# Minibinder design against an LpdD-like protein

The target is an LpdD-like chaperone-like domain-containing protein from Candidatus Schekmanbacteria.

Target sequence: MSLELKIGKGKCQIYVEAHSYSDGLSILLHGGDKSHIGAVAISIPRQSLKEKRVTSCSTSILTITGHKDDIIAREMSETVCRSIKKTIVVVAGVHINRASSEDIKNVMRNCRKASKKLIELFNV

Starting binder sequence: VRLVLDDLDGGGRLSAKDAEEFMEIYDRVRELIKRNPDAFSPEMVKAIFRNLRRMLILMINSNQ

Modelled complex:
């Protein structure tokens, strides 16, 4: 099953492509002024990670120096993983030149909207 | 490593900076998978690299 979303307006608009696999979702998140790769977030549902009462997901973040996509990728990956309890992979590249804290807030708001839609469609 | 960049159509459609950024993430993903073999199913590995390939195509298309 696949899904394409466009959320927001202007420079903070994001595009989300999601494809369902047997054990999770593969998500591509892009937008902004220019396409690039900024971060990859991978969340895996875990029952016990080193015997410390793992709640629902263990997340790994890979980021490029000078890019802030790790915040966005982590939030989407963790949010979706906790809800559907499957492996989530987010490849994120949202590039806004000299992104302000307000730009980041707007993009994160749009990513939260996207996460809700993904959960609604895949958590049935 | 840089074989992925050499396999691009013409190679010149991606700036050196963008190519270096992509390869940095690509290599780090490979290392993460290699160090955590029990954490990544074959399907998840495929999903990760499929998304990396999709992003690379988007980067190439956005250069012009």
């Amino acid at each position: 099953m696949s899904l394409e979303l466009k959320i927001g307006k202007g420079k903070c608009q994001i595009y989300v492509e999601a494809h369902s696999y047997s054990d999770g979702l593969s998500i591509l998140l892009h937008g902004g002024d220019k396409s690039h790769i900024g971060a990859v977030a991978i969340s895996i549902p875990r029952q016990s990670l080193k015997e410390k009462r793992v709640t629902s997901c263990s997340t790994s973040i890979l980021t490029i120096t000078g890019h802030k996509d790790d915040i966005i990728a982590r939030e989407m990956s963790e949010t979706v993983c906790r809800s559907i309890k499957k492996t989530i992979v987010v490849v994120a590249g949202v590039h806004i030149n000299r992104a302000s804290s307000e730009d980041i807030k707007n993009v994160m708001r749009n990513c939260r909207k996207a996460s809700k839609k993904l959960i609604e469609l895949f958590n049935v | 490593v840089r074989l992925v960049l050499d396999d691009l159509d013409g190679g010149g459609r991606l700036s050196a900076k963008d190519a270096e950024e992509f390869m940095e993430i690509y290599d780090r993903v490979r290392e993460l998978i290699k160090r955590n073999p029990d954490a990544f199913s074959p399907e998840m590995v495929k999903a990760i690299f499929r998304n990396l390939r999709r992003m690379l195509i988007l980067m190439i298309n956005s250069n012009q």

Every structure and effect described here is a computer prediction, not a measurement.

## 1. What does R to Q at binder position 50 do?

The predicted effect is neutral, so the starting design remains the baseline. On the binder's second helix, R50 only grazes target H19, and Q50 only grazes target Y21. There seems to be little contact to lose or gain.

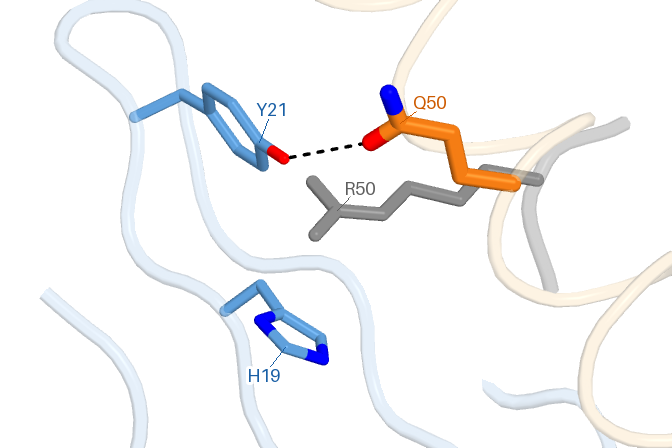
R to Q at position 50 near target H19 and Y21, with the old side chain gray, the new one orange and target residues blue. Dashes in these pictures mark polar contacts in a single prediction; the text counts only contacts that most of the models share.

## 2. How does L to H at binder position 32 fare?

It ranks better and becomes the baseline. This first-helix side chain moves from target L62 to target I42, while the binder's loop gains a backbone hydrogen bond from A39 and packing from F40, both with target T87. The benefit may come from that closer seating of the loop.

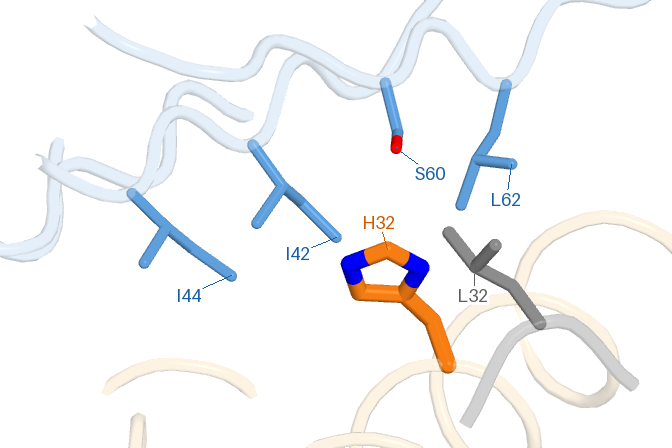
L to H at position 32, with target I42, I44, S60 and L62.

## 3. What follows from E to Q at position 24, R to Y at 28 and L to N at 58?

The calculation disfavors this variant, and the baseline stands. Binder position 24 still touches target I64. Y28 spreads over target I42, S60, I61 and L62, trading arginine's backbone hydrogen bond with T63 for one with I61. However, polar N58 gives up leucine's packing on target H30, and binder V29 and F40 lose hydrophobic contacts. Those losses may outweigh the ring's reach.

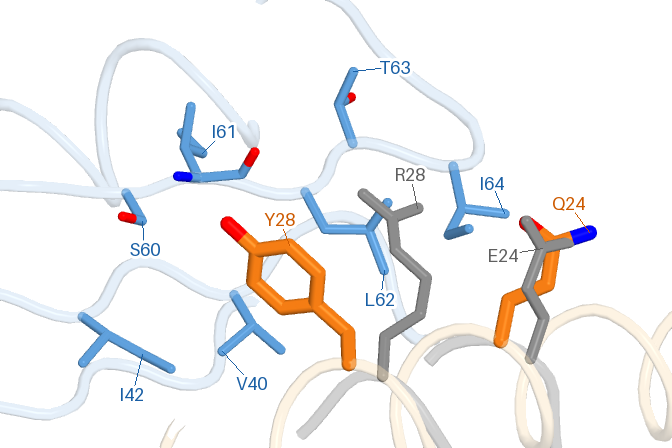
R to Y at position 28 and E to Q at 24, with target I42 and S60 through I64.

## 4. What about E to F at position 21 with N to V at 51?

The pair ranks worse and is dropped. Binder F21 adds target I37 to the existing I64 contact. V51 packs against target S26, L28 and V91, but cannot form asparagine's side-chain hydrogen bond with S26. Leaving that hydroxyl without its partner could be costly, though neither swap is tested alone.

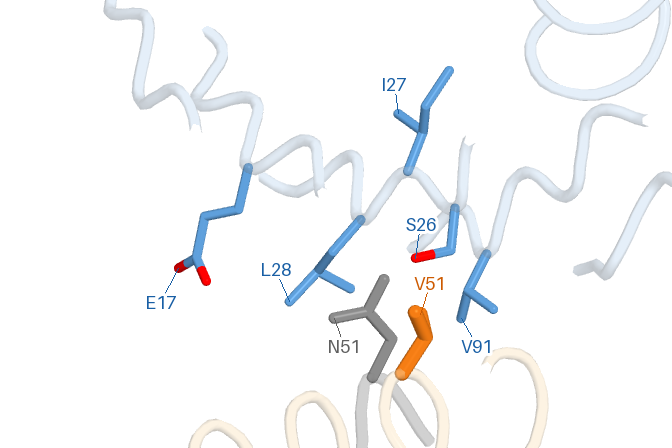
N to V at position 51, with target E17, S26, L28 and V91.

## 5. Does R to K at binder position 54 matter?

Yes, it is computed to be favorable, and K54 joins the baseline. Like arginine, lysine forms a salt bridge with target E17 and packs on L28. The differences lie elsewhere: binder D18 and E21 gain hydrogen bonds to target H36, and binder M55 shifts from H36 to G93. The slimmer cation may let the helices settle differently.

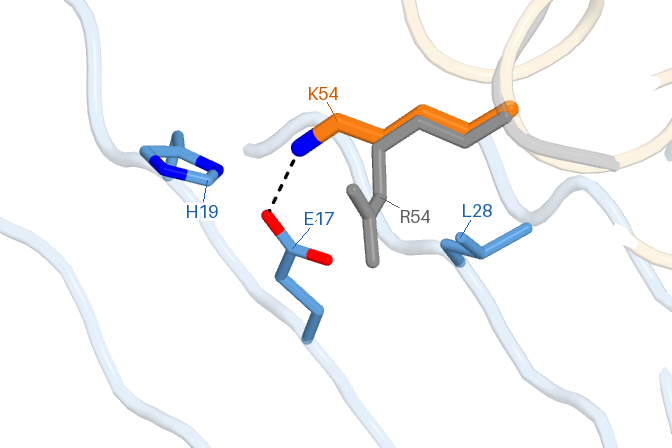
R to K at position 54, with target E17, H19 and L28.

## 6. How do I to V at position 25, N to H at 51 and L to W at 52 combine?

They are predicted to be very damaging and are discarded. Binder H51 keeps the hydrogen bond to target S26 and adds one to E17, while W52 extends from target V91 to I37 and V40. Yet the shorter V25 loses target I37, as does binder M55, and both hydrogen bonds to target H36 disappear. The two rings may gain contacts by displacing their neighbors.

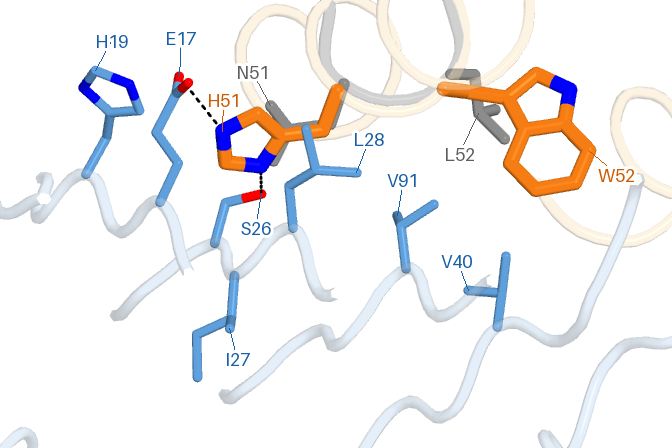
N to H at position 51 and L to W at 52, with target E17, S26, V40 and V91.

## 7. What is the effect of M to Y at binder position 44?

It is predicted to be tolerated, without displacing the baseline. Methionine already lies against target Y21, G24, L25, S26 and V89. Tyrosine covers much the same patch and adds hydrogen bonds to the target backbone at L25, T87 and V89. The contacts do not explain why these bring no gain.

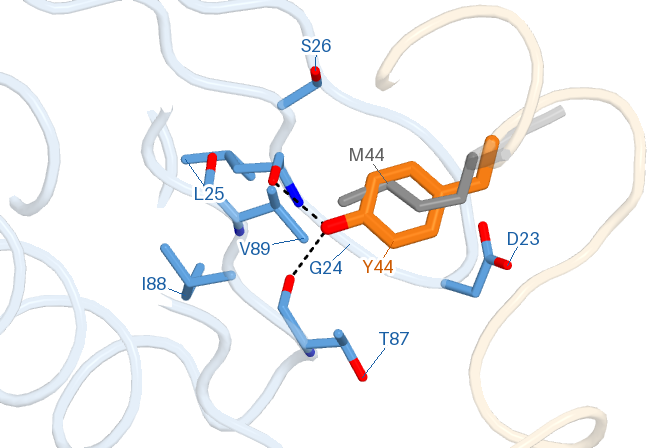
M to Y at position 44, with target D23 through S26, T87 and V89.

## 8. What comes of R to P at position 50, M to L at 55 and M to L at 59?

The predicted effect is strongly negative, so none is kept. Binder R50 hydrogen-bonds to target Y21 in this baseline, whereas proline has no lasting contact and tends to disrupt helices. L55 loses target I37 and A92, and L59 loses target H36. A strained helix and leucine's shorter reach are both plausible causes.

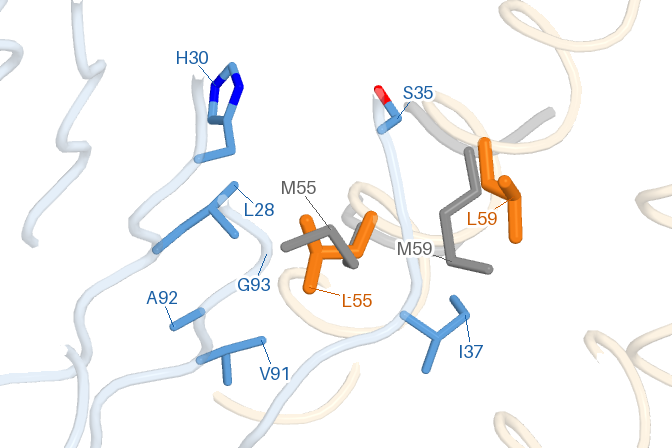
M to L at positions 55 and 59, with target L28, I37, V91, A92 and G93.

## 9. Where does I to T at position 25 with V to F at 29 rank?

It ranks far worse, leaving the baseline in place. Binder T25 retains target I37 and I64 but loses T63, and brings a hydroxyl to a hydrophobic patch. F29 keeps target L62 but exchanges V40 for I42, and the hydrogen bonds to target H36 vanish. The ring may be too bulky for the first helix to sit as before.

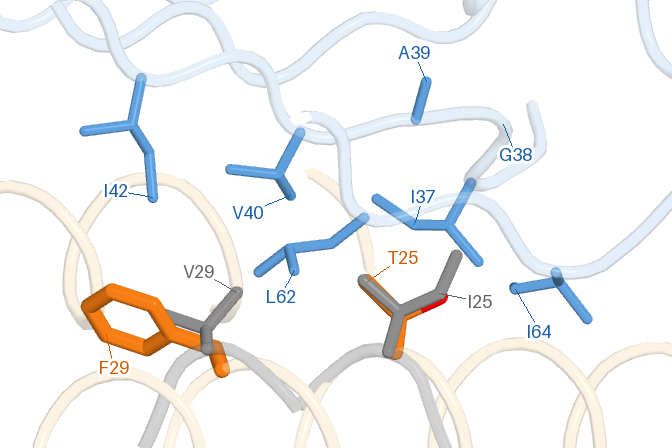
I to T at position 25 and V to F at 29, with target I37, V40, I42, L62 and I64.

## 10. What happens with V to I at position 29, R to M at 50 and L to F at 58?

The calculation strongly disfavors the set, and it is not adopted. Binder I29 still meets target V40 and L62, and F58 still meets target H30, so their extra bulk finds no new partners. M50 cannot keep arginine's hydrogen bond to target Y21, and the bonds to target H36 also go. Crowding and lost polar contacts may both contribute.

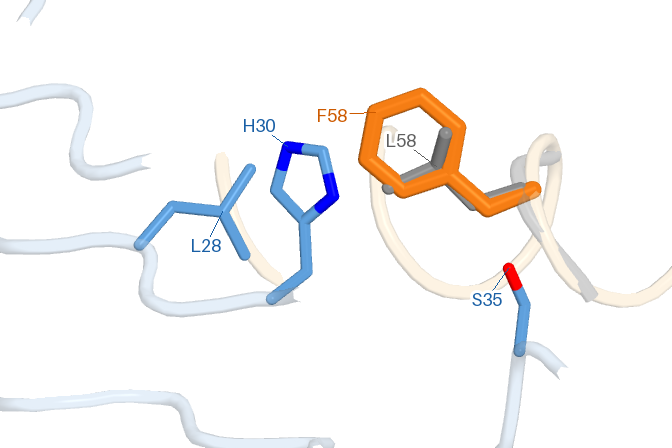
L to F at position 58, with target L28, H30 and S35.

## 11. What do I to L at position 25, R to K at 28 and L to R at 52 do?

This variant is computed to be highly unfavorable and is set aside. In the baseline, binder I25 rests on target I37, T63 and I64, R28 hydrogen-bonds to the target's T63 backbone, and L52 touches target V91. The variant cannot be placed reliably, so its contacts are unknown. A charge facing hydrophobic V91 is a reasonable suspect, but remains a guess.

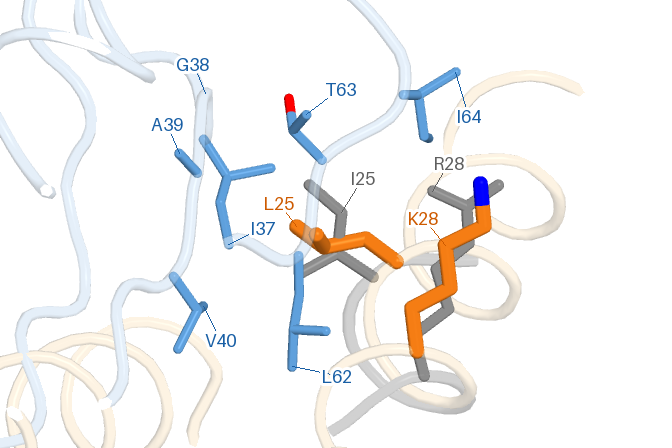
I to L at position 25 and R to K at 28, overlaid on the baseline's pose, with target I37 and L62 through I64.

## 12. How does I to L at binder position 48 compare?

It ranks about the same, and the baseline keeps I48. Both isomers pack on target V89, suggesting that either branching pattern suits this hydrophobic spot.

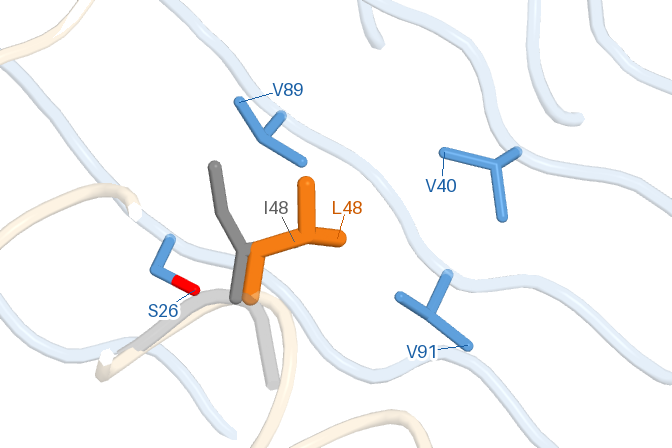
I to L at position 48, with target S26, V40, V89 and V91.

## 13. What does E to W at binder position 24 bring?

The predicted effect is negative, so E24 stays. Tryptophan keeps the contact with target I64 and adds T63, but binder R28 loses its hydrogen bond to the T63 backbone. Binder M55 also leaves target A92 and G93. The large ring may disturb more than it contributes.

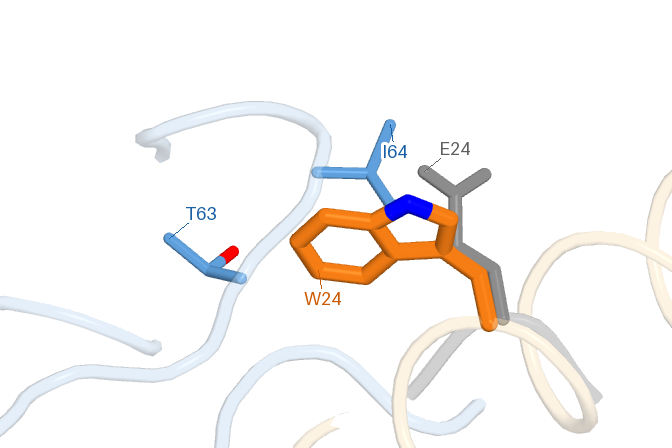
E to W at position 24, with target T63 and I64.

## 14. How do V to T at position 29, M to L at 44 and A to G at 47 fare?

The calculation favors them, and all three enter the baseline. Binder T29 only brushes target V40 and L62, which valine packed against. L44 exchanges target L25 and V89 for D23 and T87. G47 gives up alanine's contact with target Y21 and makes a backbone hydrogen bond to target S26. Less bulk may bring the second helix closer to the target's strands, but the credit cannot be divided.

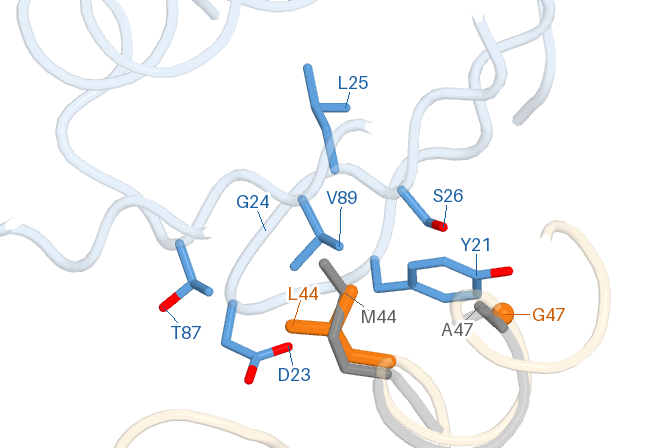
M to L at position 44 and A to G at 47, with target Y21, D23, S26, T87 and V89.

## 15. What results from V to H at position 1 with N to T at 51?

The pair is predicted to be advantageous and becomes the baseline. Binder position 1 has no stable target contact either way, making T51 the likelier cause, though it is not isolated. Threonine keeps a hydrogen bond to target S26 and the packing on L28 and V91, and its hydroxyl and methyl plausibly suit this mixed surface. Binder K54 also gains a hydrogen bond to target H19.

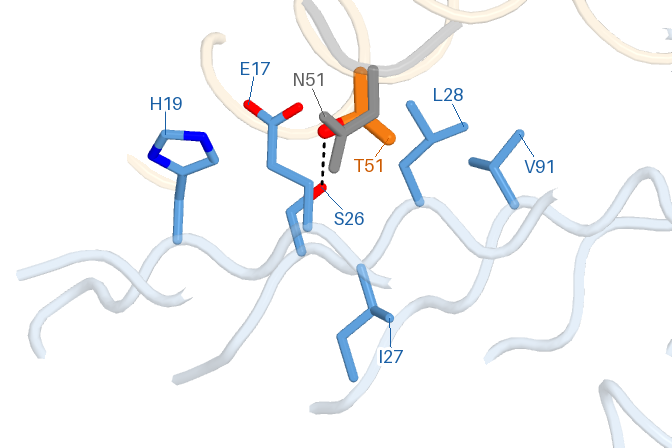
N to T at position 51, with target H19, S26, L28 and V91.

## 16. What about R to M at position 28 with M to L at 59?

The calculation is indifferent, so the baseline is unchanged. Binder M28 keeps target L62 and replaces the hydrogen bond to T63 with packing. L59 retains target H36 and I37 and adds S35. This suggests that arginine's bond is dispensable, and that L59 alone does not explain variant 8.

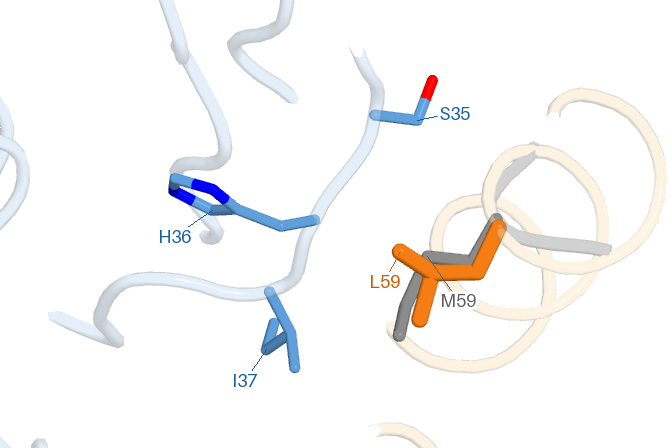
M to L at position 59, with target S35, H36 and I37.

## 17. How do I to E at position 25, T to N at 51 and L to I at 52 rank?

They rank worse and are not carried forward. Binder E25 loses target V40 and I64 and puts a charge beside hydrophobic I37. N51 keeps the bond to target S26 but loses V91, which position 52 still touches. Binder K54 loses its bond to target H19. The misplaced charge and the reversal at 51 could both contribute.

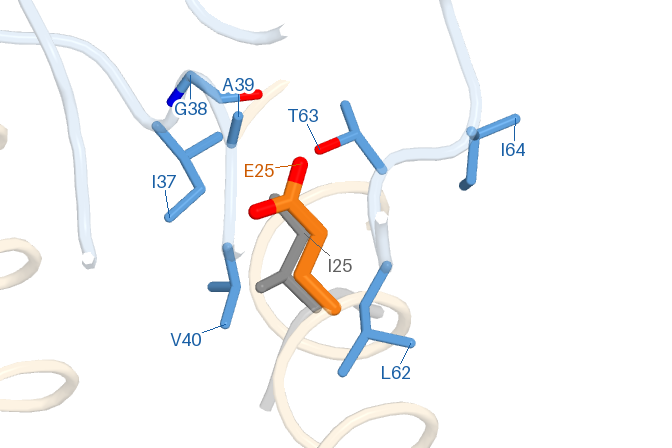
I to E at position 25, with target I37, V40, T63 and I64.

## What the target wants from a binder

Variant 15 is the best design overall, ranking far better than the start with a confidently predicted interface. It carries H1, T29, H32, L44, G47, T51 and K54.

Final binder sequence: HRLVLDDLDGGGRLSAKDAEEFMEIYDRTREHIKRNPDAFSPELVKGIFRTLRKMLILMINSNQ

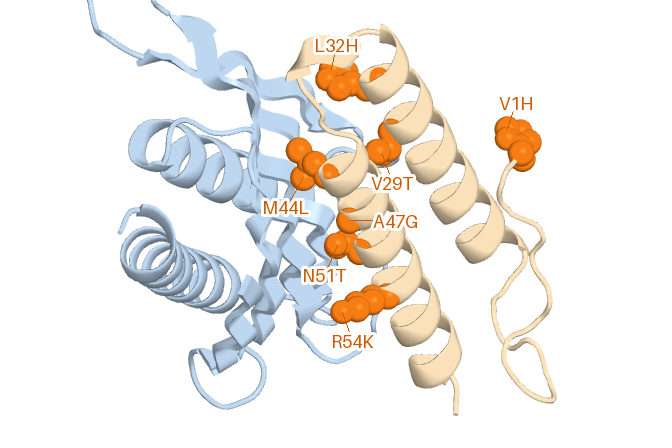
The final complex, with the target pale blue, the binder pale orange and side chains that differ from the start as orange spheres.

On the first helix, the predictions favor isoleucine at position 25 against target I37, V40 and I64, a small residue at 29, and histidine at 32 beside target I42. In the binder's loop, A39 and F40 meet target T87 and I44.

On the second helix, they favor hydrophobic residues at 44, 48 and 52 along target Y21, V89 and V91, with some latitude at 44 and 48. Binder G47 and T51 hydrogen-bond to target S26, and K54 supplies a positive charge for target E17. Binder M55, L58 and M59 cover target L28, H30, H36 and I37.

The predictions disfavor tryptophan at binder position 24. They also argue against replacing I25, L52 or L58, enlarging position 29, and placing proline at 50, although those swaps appear only in combinations. Throughout, extra contacts from a bulky side chain are a poor guide to predicted binding, which seems to depend more on how the whole interface fits.